Design review of a minibinder against the CRISPR protein Csm2

The binder covers a helical surface of the bacterial CRISPR system Cms protein Csm2, where tyrosines and aliphatic side chains form a largely hydrophobic strip with a lysine at one end and an arginine at the other.

Target sequence: MNNINVQEKVEKYQNDKRYAVTTTQLRLLLSNAIIIKNKIQVETRKGDEISVKLANEIKYLLVKHIYQCGREPKVKNFDKEFHISEKIKEIGNSAKKFNDFYRYLEEIVAYMKYYESDK

Starting binder, 72 residues: SESMKEMVLRIMRRMAKFHPDEAKEVAEIVEEEGSAKGALEFLRIFYEIMEVPEALKEELEELFGEEEAEEQ

Structure prediction before any mutation:
Amino acid sequence: MNNINVQEKVEKYQNDKRYAVTTTQLRLLLSNAIIIKNKIQVETRKGDEISVKLANEIKYLLVKHIYQCGREPKVKNFDKEFHISEKIKEIGNSAKKFNDFYRYLEEIVAYMKYYESDK
Amino acid sequence: SESMKEMVLRIMRRMAKFHPDEAKEVAEIVEEEGSAKGALEFLRIFYEIMEVPEALKEELEELFGEEEAEEQ
């Protein structure tokens, strides 16, 4: 309901460097997401529904992300703070929802890099 | 255990026909860790999220049952 922008949320999240995830720790999530984004952009389709194959790749993205959360507490905290797993689950077979998720990720990472370089 | 590692790798080979990227990930986890533990975690998540043939589901459920018995 509240429309706190991503910049403000990232700033608050990164106030405690001991708990904040780094962009290096998110590299797997980001690299896997861009591959899917590029495949969605080149897929021939009518409307918003992506292929079963691409929808399964999004599910696999979720599997890998959850696995990483179980092994890396900072990634798990990031997931909980920004609702990454929940947002991936909501994509289903929608190209628009995947693109919205990808832009959200990009924005988070951009602000994380911004605040990392202030040090 | 070595027995759990062998069971995981057998299931990984069956997965490869329908889920080749996931099967490759299982193999890589086992090789990197030298044990079944991480691969079992991955397979539980895979079981929950991915649509898999019923026979593969049954094999995974048997594997998870064996893991729980060993941990007793």

All structures and changes in binding described here come from computation, not experiment.

In the starting design, the binder's third helix lays Glu41, Phe42, Ile45 and Ile49 along this strip, and Met50 follows in a loop. From the second helix, Asp21 and Glu22 meet target Tyr60, and Ile29 meets target Tyr67. Binder Glu33 and Glu41 form salt bridges with target Arg71. Each mutant is made from, and compared with, the best design so far, and all edits are to the binder.

Mutant 1. Phe42Asn + Phe46Arg is expected to hurt badly. In the starting design, binder Phe42 rests against target Tyr60, Val63 and Tyr67, while Phe46, a turn further along the third helix, only grazes Val63. The mutant cannot be placed reliably on the target. Trading aromatic rings for an amide and a charge probably leaves the hydrophobic strip poorly covered, though neither edit can be blamed alone.

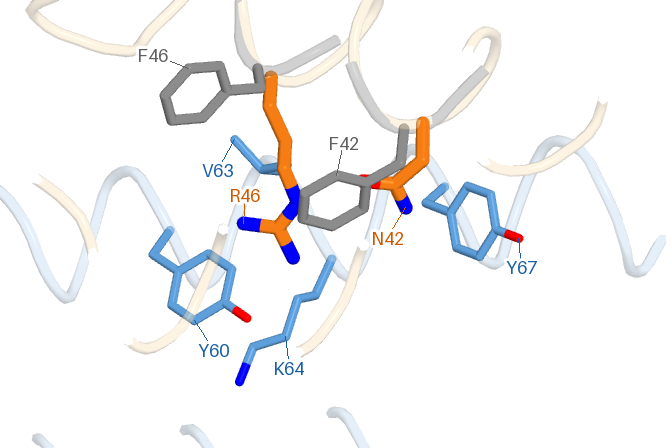
Phe42Asn + Phe46Arg overlaid on the earlier pose, with old side chains in gray, new ones in orange, and target Tyr60, Val63, Lys64 and Tyr67 in blue. In every panel, a dashed line is a polar contact in that particular model; the text follows the consensus of the predictions, so the two can differ.

Mutant 2. Glu33Arg + Met50Trp is also expected to hurt greatly. Binder Glu33 normally pairs with target Arg71, and binder Met50 lies against target Lys59 and Val63. No dependable complex emerges after the edits. An arginine facing Arg71 would turn attraction into repulsion, and tryptophan may be too bulky for the space that the flexible methionine occupies.

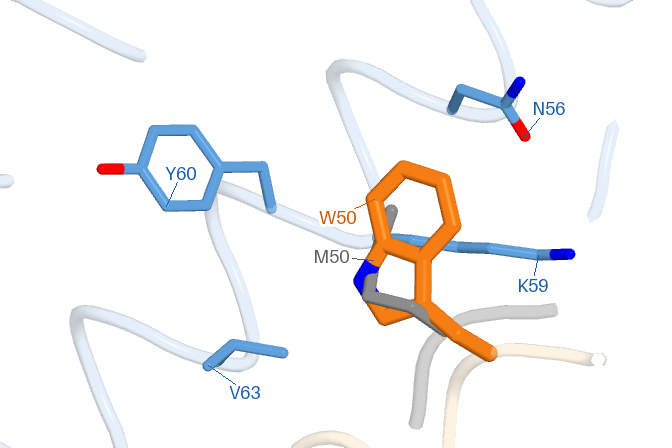
Met50Trp beside target Asn56, Lys59, Tyr60 and Val63.

Mutant 3. His19Tyr + Phe46Tyr is expected to help, and both edits are carried forward. Where binder Phe46 only brushes target Val63, Tyr46 settles against both Val63 and Tyr60. Binder Met50 also reaches target Tyr60, while binder Asp21 loses its contact and backbone hydrogen bond with that residue. Fuller coverage of the strip could explain the gain. However, binder position 19, in a loop with no lasting target contact before or after, may contribute indirectly.

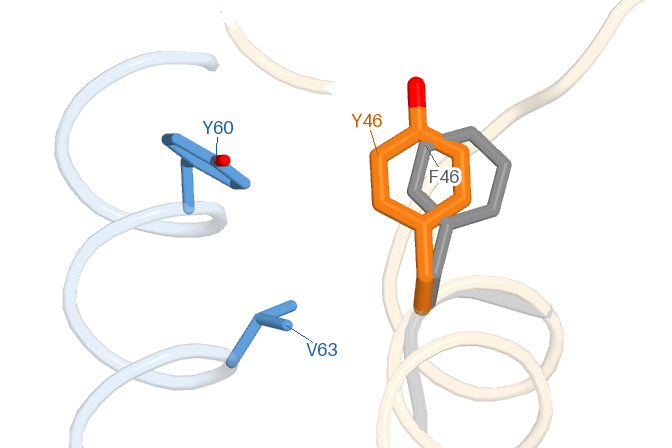
Phe46Tyr with target Tyr60 and Val63.

Mutant 4. Ile29Leu + Ile49Asp is expected to hurt severely. The binder adopts a different pose. Its residue 49 leaves target Lys59, Leu62 and Val63 to form a hydrogen bond with Tyr67 and a salt bridge with Arg71, while its residue 29 moves from target Tyr67 to Asn56, Lys59 and Tyr60. The two positions have effectively swapped ends of the strip, plausibly because a carboxylate is costly to bury where the isoleucine sits.

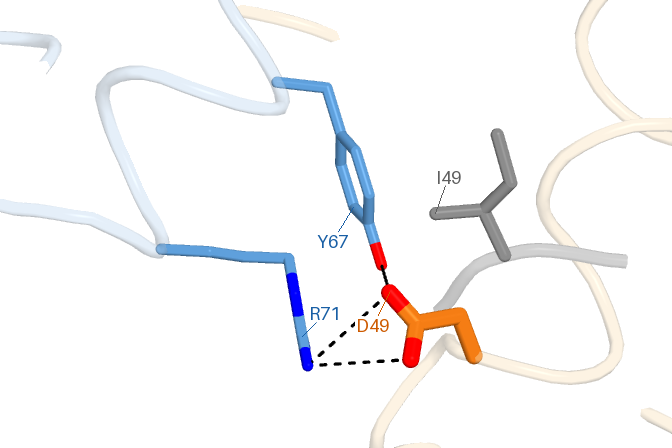
Ile49Asp near target Tyr67 and Arg71, with the old binder overlaid on the new pose.

Mutant 5. Together, Glu33Ser + Met50Phe are expected to hurt a great deal. Binder Phe50 keeps the methionine's neighbors, target Asn56, Lys59, Tyr60 and Val63, but the short, neutral Ser33 gives up the salt bridge to target Arg71. The binder shifts, separating its Ile29 from target Tyr67 and its Tyr46 from target Tyr60. Either the missing charge or the stiffer ring could cause the slip.

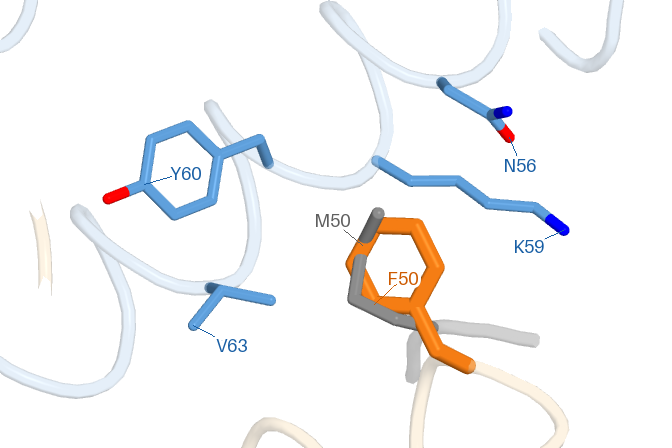
Met50Phe among target Asn56, Lys59, Tyr60 and Val63.

Mutant 6. Glu25Ala + Tyr46Phe is expected to hurt markedly. In the binder's second helix, Glu25 lightly touches target Tyr60 and Lys64, and alanine keeps only the touch on Tyr60. Binder Phe46 retreats to a marginal contact with target Val63. Target Tyr60 also loses binder Met50, though it regains the backbone hydrogen bond from binder Asp21. Removing an acid near a lysine may matter, but the two edits are not separated here.

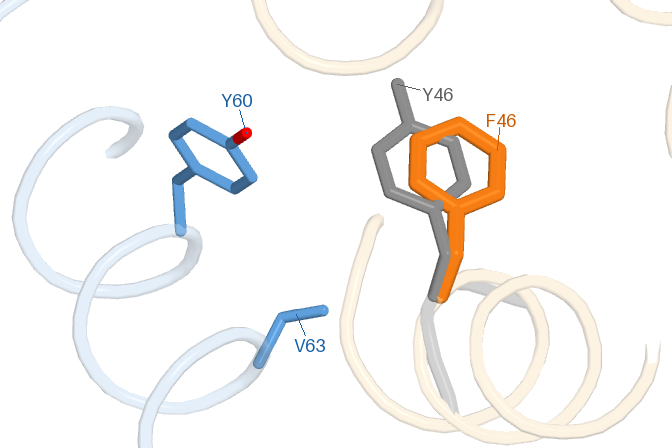
Tyr46Phe next to target Tyr60 and Val63.

Mutant 7. The pair Glu22Lys + Glu51Ile is expected to hurt substantially. Binder residue 22 stays against target Tyr60, but loop residue 51 loses its salt bridge to target Lys59. New contacts do not compensate: binder Glu25 engages target Tyr60 and Lys64, and binder Glu33 hydrogen bonds to target Tyr67. Removing two acids and adding a base probably suits this positively charged site poorly.

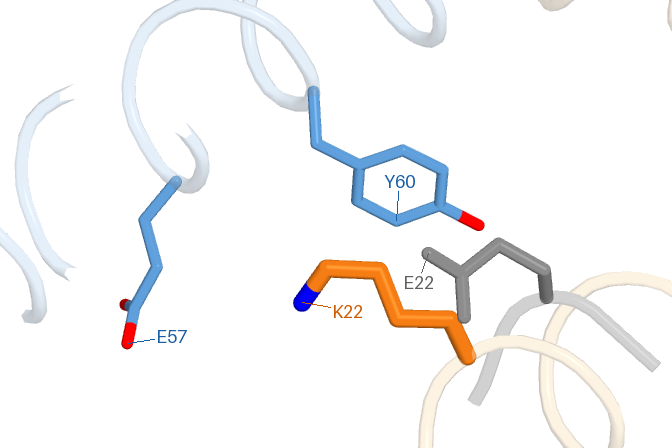
Glu22Lys with target Glu57 and Tyr60.

Mutant 8. Glu25Asp + Glu33Ile is expected to hurt heavily. Binder Asp25 only skims target Tyr60, and Ile33 exchanges the salt bridge with target Arg71 for contact with Tyr67. Binder Ile29 moves from target Tyr67 to Lys64, which binder Phe42 now also reaches, and target Tyr60 gains binder Val26 but loses Met50. The new nonpolar contacts appear to be a poor substitute for the charge pair and the earlier packing.

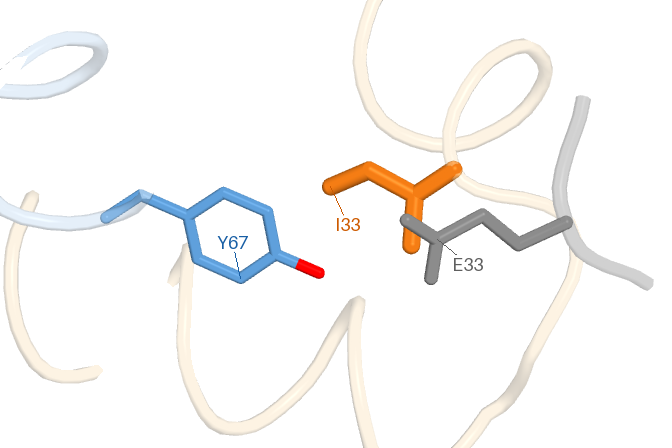
Glu33Ile beside target Tyr67, with the old binder overlaid on the new pose.

Mutant 9. Glu22Met + Ile45Pro is expected to hurt badly. In the best design so far, binder Glu22 leans on target Tyr60, and binder Ile45 sits among target Val63, Ile66 and Tyr67. The mutant's placement is too uncertain to assign contacts. Proline within the third helix removes a backbone hydrogen bond and may distort the main binding face, although the methionine could share the blame.

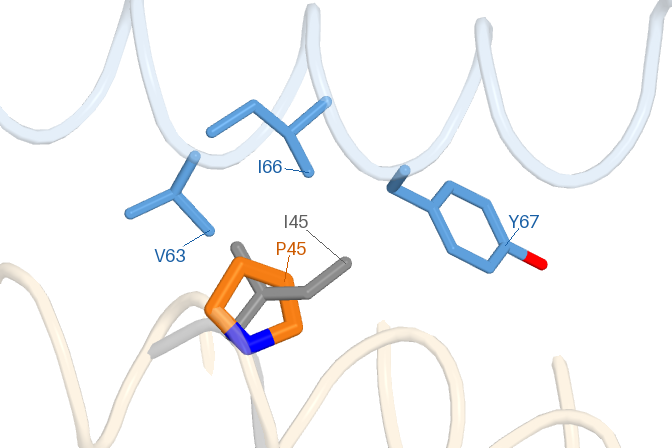
Ile45Pro with target Val63, Ile66 and Tyr67.

Mutant 10. Combining Ala16Gly + Ile45Gln is expected to hurt greatly. Binder Gln45 retains target Ile66 but loses Val63 and Tyr67, suggesting that a polar amide cannot stand in for a branched hydrocarbon here. Binder position 16 has no persistent target contact in either form, but glycine could loosen the first helix.

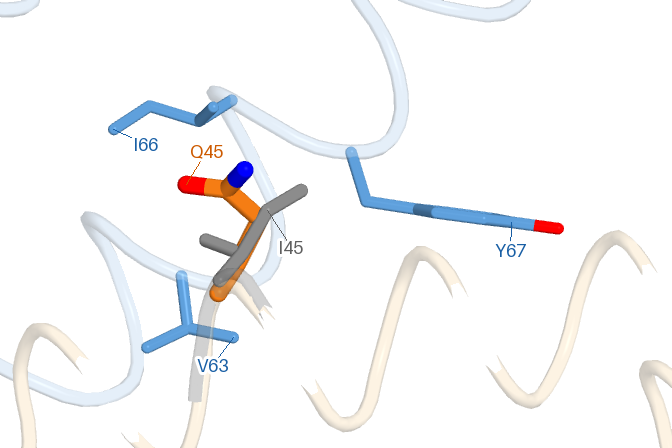
Ile45Gln facing target Val63, Ile66 and Tyr67.

Mutant 11. Gly38Asp + Ile45Gln is likewise expected to hurt by a wide margin. Binder Gly38, in the third helix, lies just within reach of target Tyr67 and Arg71. An aspartate there could in principle pair with the arginine, yet no trustworthy pose results. It evidently does not make up for replacing binder Ile45, and it may add crowding of its own.

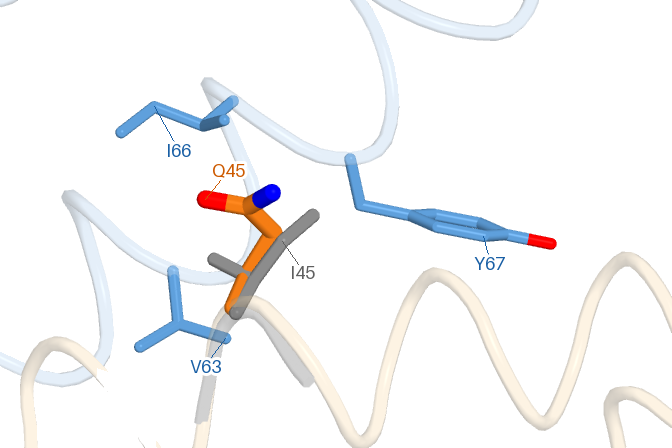
Ile45Gln and target residues Val63, Ile66 and Tyr67.

Mutant 12. Gly38Gln + Phe42Gln is expected to hurt severely. The edits add a side chain close to target Tyr67 and Arg71 and remove the ring that spans target Tyr60, Val63 and Tyr67. The resulting arrangement is uncertain. As in mutant 1, a polar residue at binder position 42 accompanies a large predicted loss, again alongside a second edit.

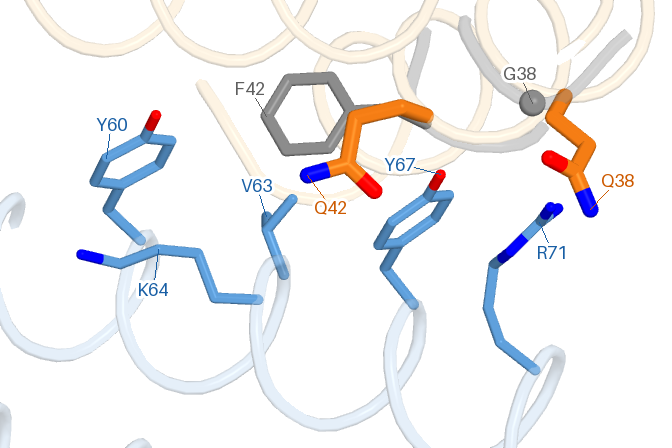
Gly38Gln + Phe42Gln overlaid on the earlier pose, near target Tyr60, Val63, Lys64, Tyr67 and Arg71.

Mutant 13. The edits Gly38Tyr + Glu41Asp are expected to hurt a great deal. Binder Glu41 lies against target Tyr67 beforehand, and the mutant has no well-defined pose. A tyrosine in place of glycine may hold the third helix away from the target, while the shorter aspartate may fall short of Tyr67.

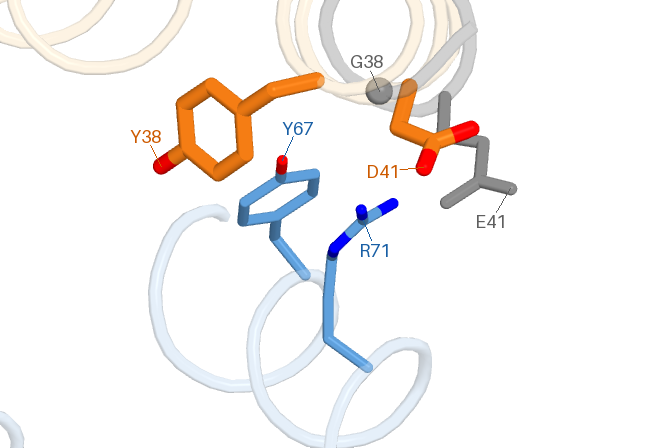
Gly38Tyr + Glu41Asp overlaid on the earlier pose, beside target Tyr67 and Arg71.

Mutant 14. Glu22Pro + Tyr46Phe is expected to help, and this becomes the best design so far, with binder Tyr19 retained. Binder Pro22 touches target Tyr60 just as the glutamate does, while Phe46 gives up Tyr60 and only grazes target Val63, so the contacts do not explain the gain. Proline near the start of the second helix may steady the backbone, since a helix's first turn accommodates it well. Tyr46Phe also appears in mutant 6 with the opposite outcome, which suggests that the accompanying edit matters.

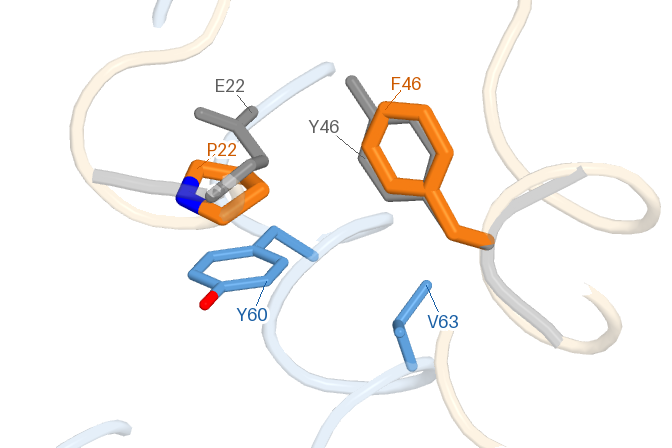
Glu22Pro + Tyr46Phe with target Tyr60 and Val63.

Mutant 15. Glu25Val + Phe46Glu is expected to hurt sharply. Binder Glu25 and Phe46 make only glancing contact with target Tyr60 and Val63, respectively, yet the mutant cannot be positioned with confidence. Those contacts alone hardly account for the result. Valine is less favorable in a helix, and a charge at position 46 may disturb the binder's own packing.

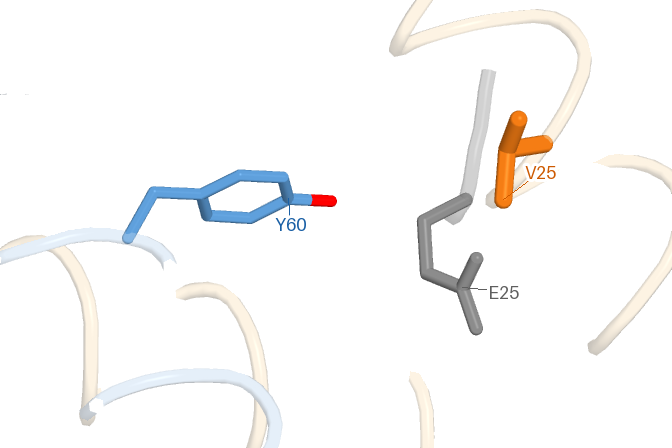
Glu25Val overlaid on the earlier pose, next to target Tyr60.

Mutant 16. Pro22Glu + Ile45Gln is expected to hurt substantially. The binder loses its proline beside target Tyr60 and its isoleucine against target Val63, Ile66 and Tyr67, and no reliable complex remains. Earlier designs hold a defined pose with Glu22, which makes the glutamine the likelier cause.

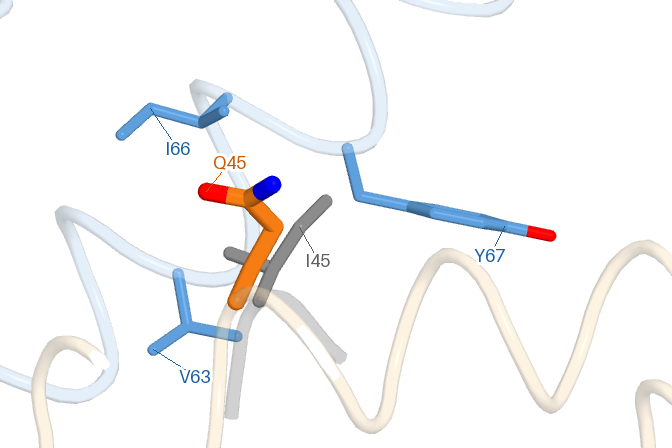
Ile45Gln alongside target Val63, Ile66 and Tyr67.

Mutant 17. Introducing Pro22Glu + Ile49Tyr is expected to hurt heavily. Binder Glu22 still meets target Tyr60, and the backbone hydrogen bond from binder Asp21 returns. Binder Tyr49 keeps target Leu62 but leaves Lys59 and Val63, reaching instead to Ile66 and hydrogen bonding with Lys89. The long ring may fit less snugly than isoleucine, though losing the proline could also contribute.

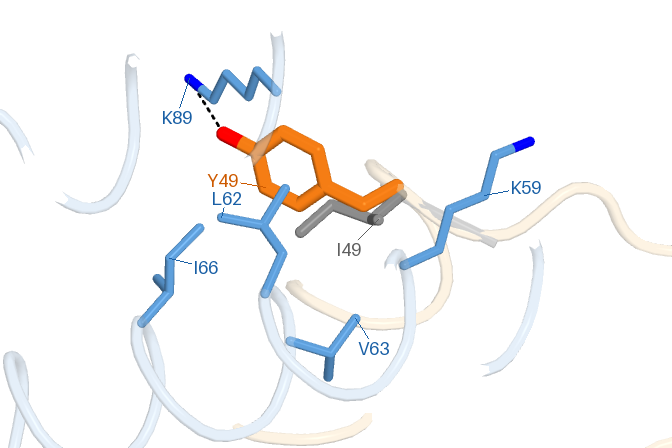
Ile49Tyr among target Lys59, Leu62, Val63, Ile66 and Lys89.

Mutant 18. Ile45Gln + Met50Arg is expected to hurt badly. Binder Ile45 and Met50 both cover target Val63, with the methionine also against target Lys59 and Tyr60. The mutant yields no convincing pose. Both edits put polar groups over the hydrophobic strip, and the arginine may also be repelled by target Lys59.

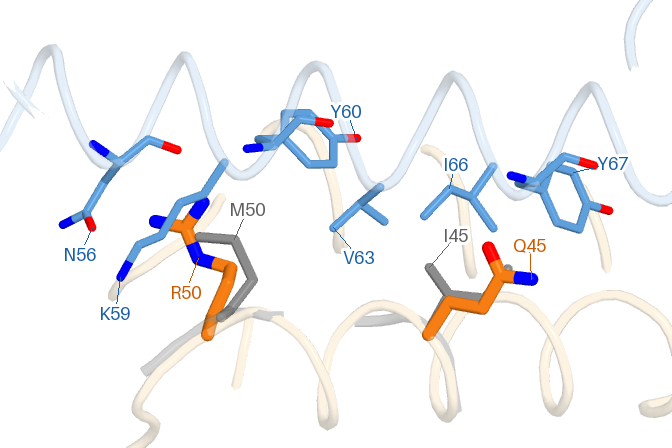
Ile45Gln + Met50Arg overlaid on the earlier pose, with target Asn56, Lys59, Tyr60, Val63, Ile66 and Tyr67.

The best design overall is mutant 14, which has a confidently modelled interface and is predicted to bind far better than the starting design. Because position 46 returns to phenylalanine, its net edits are His19Tyr + Glu22Pro.

Final binder sequence: SESMKEMVLRIMRRMAKFYPDPAKEVAEIVEEEGSAKGALEFLRIFYEIMEVPEALKEELEELFGEEEAEEQ

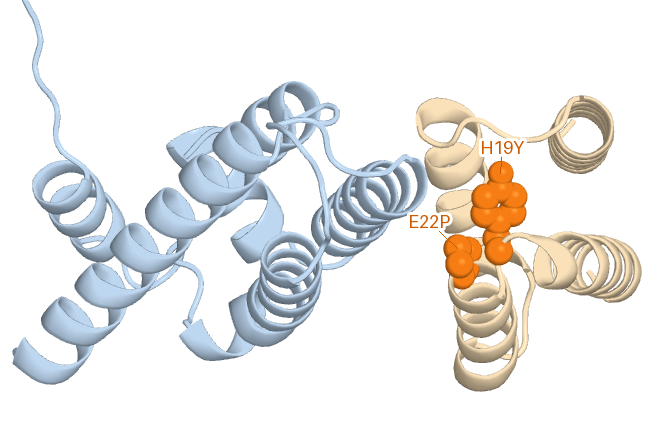
The whole final complex, with the target in pale blue, the binder in pale orange, and the changed side chains, Tyr19 and Pro22, as orange spheres.

The predictions favor a binder that covers the Csm2 strip with well-fitted nonpolar side chains. That means an aromatic ring at binder position 42 over target Tyr60, Val63 and Tyr67, an isoleucine at 45 against target Val63, Ile66 and Tyr67, and another at 49 against target Lys59, Leu62 and Val63. Binder Ile29 and the flexible Met50 extend this cover. At the ends, the predictions favor acids, with binder Glu33 facing target Arg71 and binder Glu51 facing target Lys59, while binder Glu41 lies along target Tyr67.

Around these contacts, the favored binder has tyrosine at 19, proline at 22, glutamate at 25, glycine at 38 and an aromatic ring at 46. Every mutant carries two edits, so each single-position preference is an inference. On that basis, the predictions favor avoiding amides or charges at 42, 45, 46, 49 and 50, large rings at 49 and 50, added bulk at 38, proline inside the third helix, and loss of the acids at either end of the interface.